Fitting a nanobody to YbaB

How can a nanobody grip a largely helical surface where oily side chains lie among polar and charged ones? Covering a nonpolar group is generally favorable, while taking water from a charge is costly unless a partner replaces it. The target here is the nucleoid-associated protein YbaB from Mycobacteriaceae. All structures and binding changes below are computed predictions, not measurements.

Target sequence: MSRAERASETIGALLDAVYEWEAEVDAFTSTGDDDADVVVTHDGRGRMIEVTIRPGLQEELTVSELEDAVNAEIAHNAKRAQGALDAIGQKFLNKFAHIPEEMANHPVAARFATALRAAE

Starting nanobody: QVKLEESGGGSVQTGGSLRLTCAASGRTFSTYSMGWFRQAPGKEREFVSGISWNGGVTGYADSVKGRFTISRDNAKNTVDLQMNSLKPEDTAIYYCAASSLRPPLPLPALYDYWGQGTQVTVSS

Here is the predicted structure of the unmutated complex.
């Protein structure tokens, strides 16, 4: 395999991995325990997209206690989501942390980057 | 659109330290991964360090690992590069760059926005 063919194959594999990572993050959600008093779901952008409060909880807690429970679970689930996303991202980054300079600047990468921007 | 402006460059002796700051304007700074690149005279632009949009994932070139630390503050719309134990080989123009991809990949072509650069000079 020629040097040019190896470079093209390597850049293509890297871009496939980037698309796979982006798809995994776009599909990502993290949801707390479904039997908890407050259940929160976060997406791959860190946005809170759903909050569920067990029916009747407002009759069991003061307003202050309810606020504390909701805020605590939002914070707890945000940390869970962050940790999972970080682990996914770090594994991908480690796999490609040592891209040779000659491949990082190869014209094939620029062409793929240009096509990606145009498709947006 | 994002506009990036680097600051903190200058001249320092071998073994010294500098802190570079990249200030971003734009409402969506927290959705971009950020990278620092550098270019010495006669050389290709090379990756130095990168940080994911949320700050949770960082990467470093082998040549700077252990000496440089990248961080970001999404409330201030800044990315910093703390550079310690500087060597003459670190002399370059340093560029801040932003990418819409979440991981901070070491491929300049994947970065959409670039600053104008700040000079770092390390004398022996």
């Amino acid at each position: 395999m020629s040097r040019a063919e190896r470079a093209s194959e390597t850049i293509g594999a890297l871009l496939d991995a980037v698309y796979e990572w982006e798809a995994e993050v776009d599909a990502f959600t993290s949801t707390g325990d479904d039997d908890a008093d407050v259940v929160v779901t976060h997406d791959g952008r860190g946005r809170m997209i759903e909050v569920t409060i067990r029916p009747g909880l407002q009759e069991e807690l003061t307003v202050s206690e309810l606020e504390d429970a909701v805020n605590a679970e939002i914070a707890h689930n945000a940390k869970r989501a962050q940790g999972a996303l970080d682990a996914i991202g770090q594994k991908f980054l480690n796999k490609f942390a040592h891209i040779p300079e000659e491949m990082a600047n190869h014209p094939v990468a620029a062409r793929f980057a240009t096509a990606l921007r145009a498709a947006e | 659109q994002v506009k990036l402006e680097e600051s903190g460059g200058g001249s320092v002796q071998t073994g010294g330290s500098l802190r570079l700051t990249c200030a971003a304007s734009g409402r969506t700074f927290s959705t971009y991964s950020m990278g620092w690149f550098r270019q010495a005279p006669g050389k290709e632009r090379e990756f130095v360090s990168g940080i994911s949009w949320n700050g949770g994932v960082t990467g470093y070139a082998d040549s700077v690992k252990g000496r440089f630390t990248i961080s970001r503050d999404n409330a201030k719309n800044t990315v910093d590069l703390q550079m310690n134990s500087l060597k003459p080989e670190d002399t370059a123009i340093y560029y801040c760059a932003a990418s819409s991809l979440r991981p901070p990949l070491p491929l300049p072509a994947l970065y959409d926005y670039w600053g104008q650069g700040t000079q770092v000079t390390v004398s022996s």

Residues are numbered sequentially along each chain, without an antibody numbering scheme. Each mutation is made in the nanobody and compared with the current lead, initially the starting design.

1. What does Ser52 to Asn do in CDR2? Computed binding goes up, and this variant becomes the current lead. Serine has no steady contact, whereas asparagine just reaches the target's Asp86. The nanobody's Thr58 also gains a backbone hydrogen bond to target Gln90, while its Leu101 and Arg102 lose contacts with target Val18, Glu22 and Val25. The benefit may therefore come from a shift in how the loops sit.

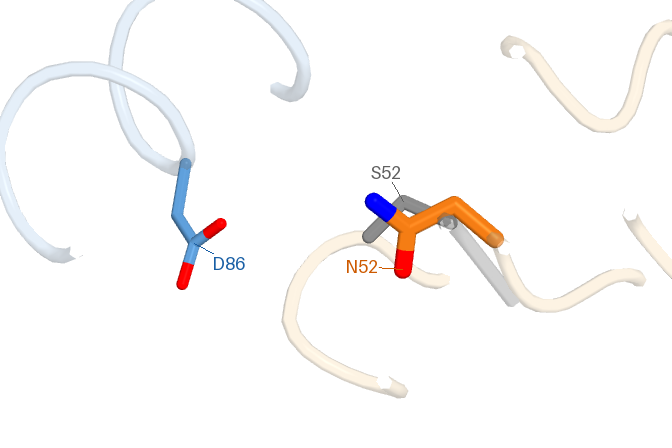
Ser52 to Asn beside Asp86, with the old side chain in gray, the new one in orange and the target in blue. Only one of the repeated predictions is pictured each time, with dashes for its possible hydrogen bonds; the text goes by what most predictions agree on, which may be fewer bonds.

2. How does Asn52 to Leu compare? The predicted effect is neutral, so asparagine stays. Leucine trades the light touch on target Asp86 for packing against target Trp21. Apparently this position can use either a polar or a nonpolar neighbor.

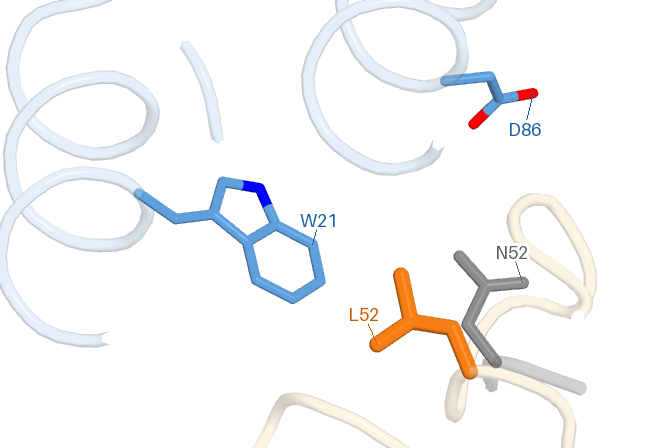
Asn52 to Leu, with target Trp21 and Asp86.

3. What follows from Pro103 to Leu in CDR3? The mutation is predicted to stabilize the complex greatly, and it is carried forward. Proline packs only against target Trp21; leucine keeps that contact and adds Gly89 and Phe92. Its longer, branched side chain probably fills nonpolar space that the compact ring leaves open, outweighing the lost contact between nanobody Pro106 and target Ile99.

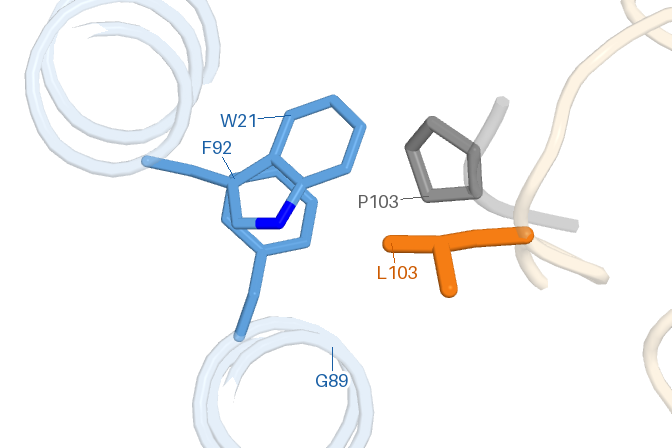
Pro103 to Leu, with target Trp21, Gly89 and Phe92.

4. What about Gly56 to His in CDR2? Computed binding holds level, and glycine remains. Glycine grazes target Asp86 and Gln90, while histidine packs against Asp86 and hydrogen-bonds to it. Nanobody Val57 loses its contact with target Gly89, however, which may offset the new bond.

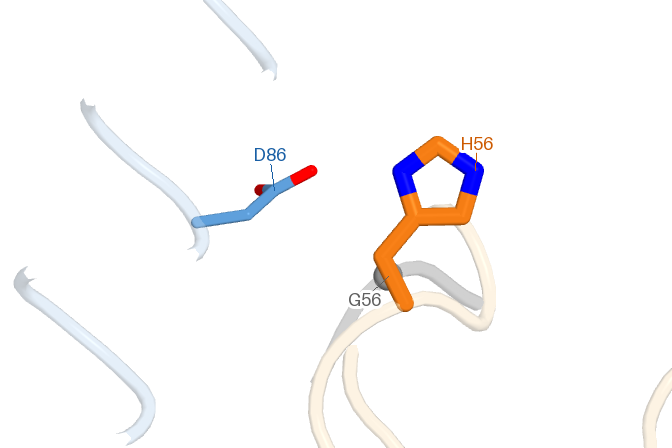
Gly56 to His, with target Asp86.

5. How does Pro104 to Glu fare in CDR3? The nanobody is far less likely to bind, by the model, so proline stays. Proline rests against target Leu93, which glutamate hardly reaches. Hydrogen bonds from nanobody Thr58 to target Gln90 and from nanobody Asp62 to target His98 also disappear. A carboxylate probably suits this oily spot poorly, and removing the ring may loosen the loop.

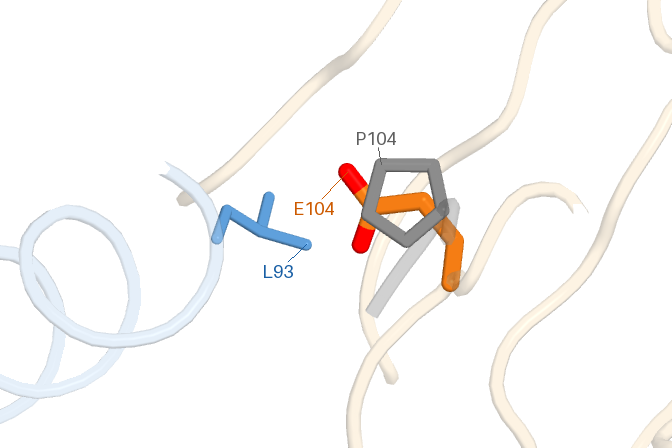
Pro104 to Glu, with target Leu93.

6. What happens with Leu105 to Trp, next along the loop? Predicted binding is about the same, and the current lead stands. Leucine lies against target Phe92 and Phe96. Tryptophan keeps Phe96 and reaches Val18, Trp21 and Leu93, but both it and nanobody Leu103 lose Phe92. The larger ring seems to redistribute the packing without improving it.

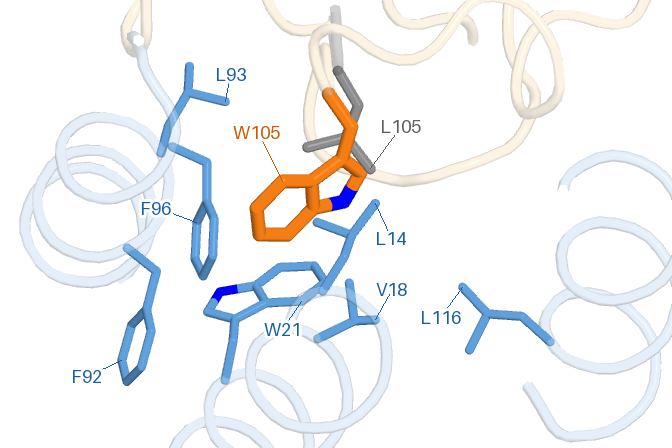
Leu105 to Trp, with target residues including Val18, Trp21, Phe92, Leu93 and Phe96.

7. Does Arg102 to Lys matter in CDR3? The model finds essentially no change in binding, so arginine is kept. Both side chains pack against target Trp21, and both hold a positive charge near the target's Arg45. The swap preserves the packing and any repulsion, leaving open whether the charge is useful.

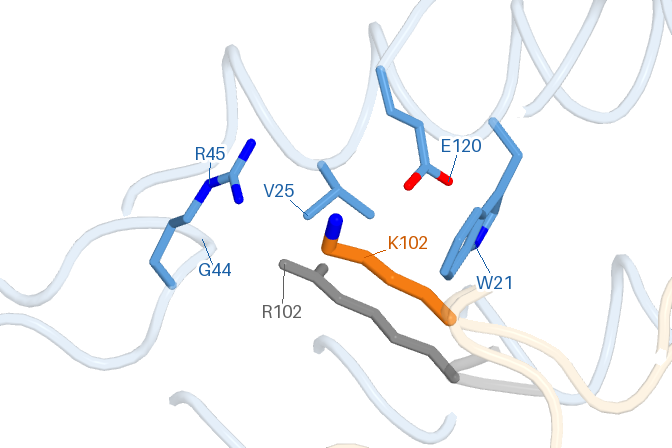
Arg102 to Lys, with target residues including Trp21 and Arg45.

8. What comes of Gly59 to Tyr in CDR2? Computed binding goes down, and glycine is retained. Glycine only brushes target Leu93, while tyrosine packs on Leu93 and Ala97 and hydrogen-bonds to the Ala97 backbone. Nanobody Leu105 also gains contact with Leu93. Yet nanobody Val57 loses target Gly89 and Leu93, and nanobody Asp62 loses its bond to target His98. The bulky ring plausibly displaces contacts worth more than those it brings.

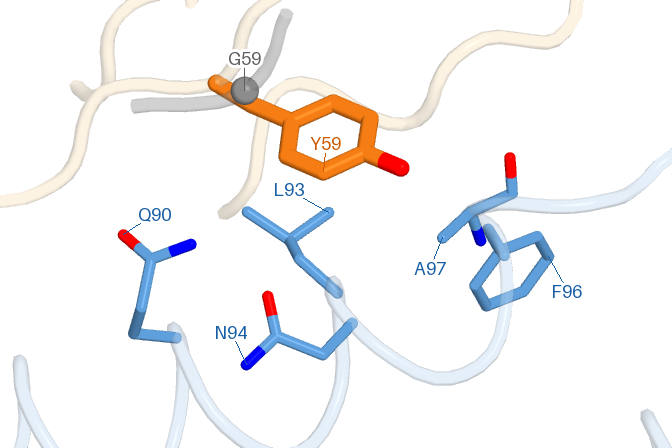
Gly59 to Tyr, with target residues including Leu93 and Ala97.

9. Where does Leu110 to Arg, late in CDR3, leave the design? It is predicted to destabilize the complex severely and is dropped. Leucine packs against target Ala113 and Leu116. Arginine keeps Ala113 and hydrogen-bonds to its backbone, but gives up Leu116 and brings a positive charge near target Arg117. Repulsion and lost nonpolar contact are the likely costs.

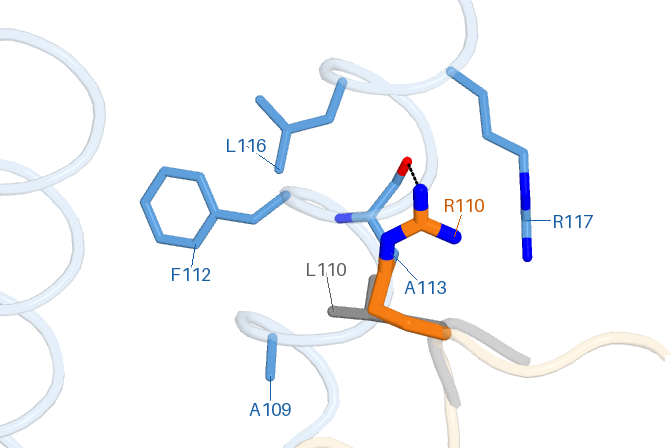
Leu110 to Arg, with target residues including Ala113, Leu116 and Arg117.

10. What is the effect of Pro108 to Asp in CDR3? The predicted effect is negative, so the current lead is unchanged. Proline sits against target Ala104, whereas aspartate only skims Ala104 and Asn105. In the nanobody framework, Arg45 loses a backbone hydrogen bond to target Asn105, and Glu46 loses contact with target Glu101. The ring may both cover the alanine and help position this side of the nanobody.

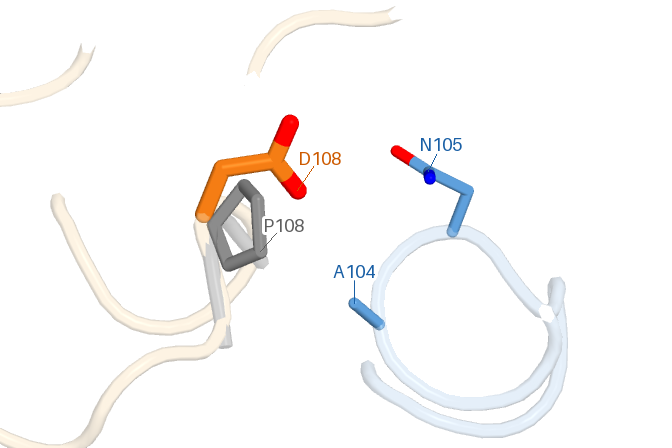
Pro108 to Asp, with target Ala104 and Asn105.

11. How does Asn54 to Thr play out in CDR2? The design is about as likely to bind, by the model, and asparagine stays. Both residues hydrogen-bond to target Asp86. Threonine adds packing on target Gln82, while nanobody Leu105 loses target Phe92. Either small hydrogen-bond donor seems adequate beside the aspartate.

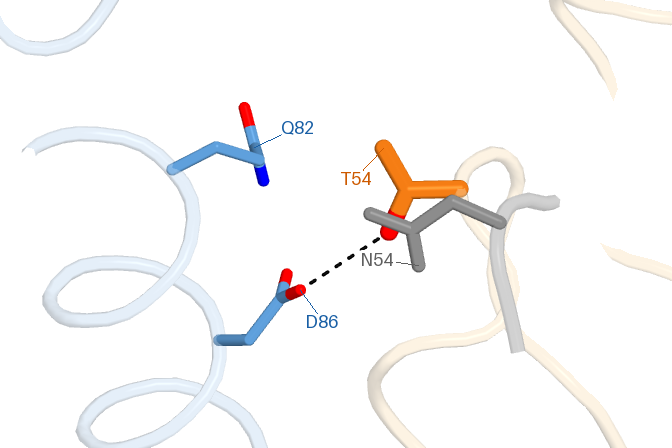
Asn54 to Thr, with target Gln82 and Asp86.

12. What does Leu101 to Gln do in CDR3? Computed binding rises, making this variant the current lead. Leucine packs against target Leu116 and Glu120, while glutamine keeps only Leu116. Nanobody Pro106 also switches from target Phe96 to Ile99. An amide may be more comfortable than leucine near this charged edge, though the contacts alone do not explain the gain.

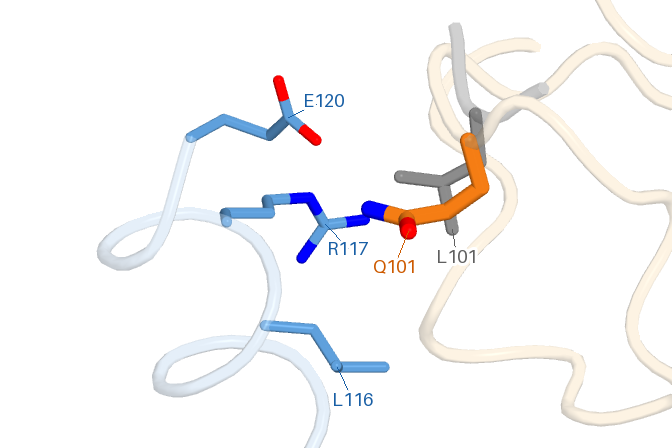
Leu101 to Gln, with target Leu116, Arg117 and Glu120.

13. How does Pro108 to Asp behave with Gln101 in place? It is again predicted to destabilize the complex, and proline stays. The packing on target Ala104 gives way to no steady contact, and nanobody Arg45 again loses its bond to target Asn105. Nanobody Leu105 and Pro106 gain target Phe96, but Pro106 loses target Ile99 and Leu107 loses target Ile11. The losses shared with step 10 support a positioning role for the proline.

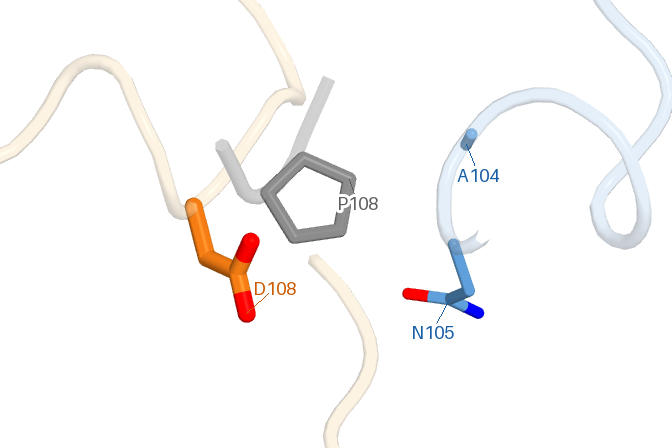
Pro108 to Asp in the Gln101 design, with target Ala104 and Asn105.

14. What happens with Leu107 to Arg in CDR3? Computed binding falls steeply, and the mutation is discarded. Leucine nestles among target Ile11, Leu14 and Ala104. With arginine, the model cannot place the nanobody reliably, so no new contacts can be described. A long, charged side chain is presumably hard to accommodate in this nonpolar patch.

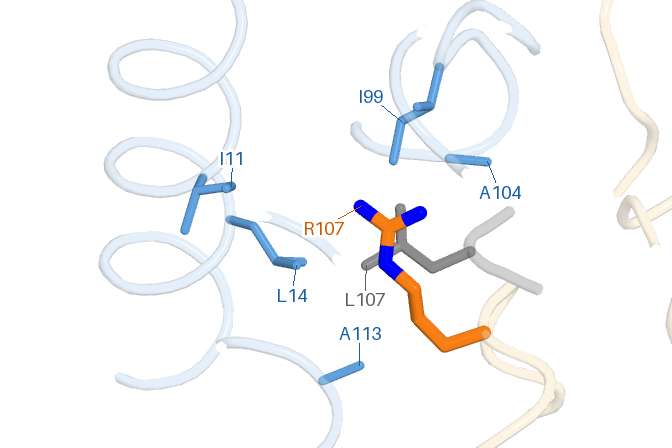
Leu107 to Arg, with target residues including Ile11, Leu14 and Ala104.

15. And what of Leu107 to Val? Predicted binding scarcely moves, so leucine remains. The shorter valine only grazes target Ile11, Leu14, Ala104 and Ala109. The nanobody's own Ala109 gains packing on target Ala109, while its Leu110 loses a backbone hydrogen bond to target Arg117. Taken with step 14, this suggests that nonpolar character matters more here than a snug fit.

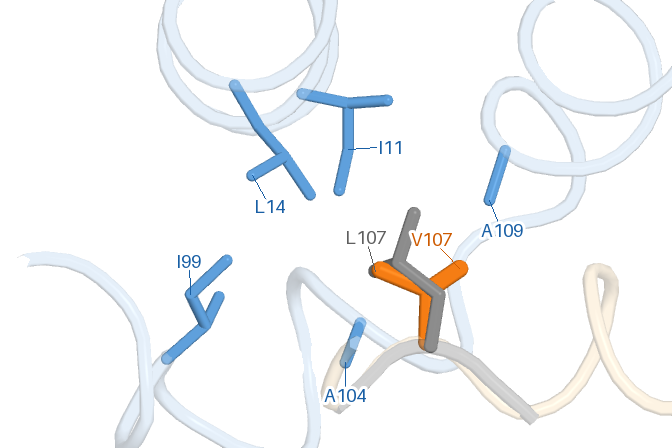
Leu107 to Val, with target residues including Ile11, Leu14, Ala104 and Ala109.

The best design overall combines Ser52 to Asn, Pro103 to Leu and Leu101 to Gln. It is far more likely to bind than the start, by the model, although confidence in its interface is only moderate.

Final nanobody: QVKLEESGGGSVQTGGSLRLTCAASGRTFSTYSMGWFRQAPGKEREFVSGINWNGGVTGYADSVKGRFTISRDNAKNTVDLQMNSLKPEDTAIYYCAASSQRLPLPLPALYDYWGQGTQVTVSS

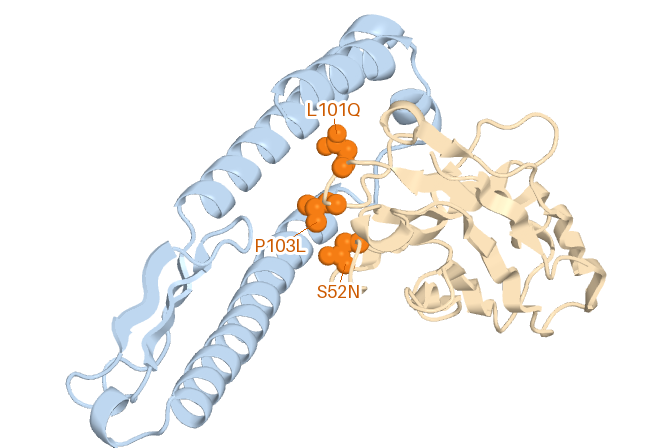
The final complex, with the target in pale blue, the nanobody in pale orange and side chains that differ from the start as orange spheres.

What, then, does this target want? The predictions favor a nonpolar CDR3 core: leucine at 103 against target Trp21 and Phe92, leucine or tryptophan at 105, and leucine or valine at 107 near target Ile11 and Leu14. Prolines at 104 and 108 cover target Leu93 and Ala104, and leucine at 110 covers target Ala113 and Leu116.

Around that core, they favor glutamine at 101, asparagine or leucine at 52, and a small donor at 54 for target Asp86. The modelled interface also retains a salt bridge from nanobody Asp112 to target Arg117 and a hydrogen bond from nanobody Asp62 to target His98, though neither position is varied. The predictions argue against acids at 104 or 108, arginine at 107 or 110, and a bulky ring at 59.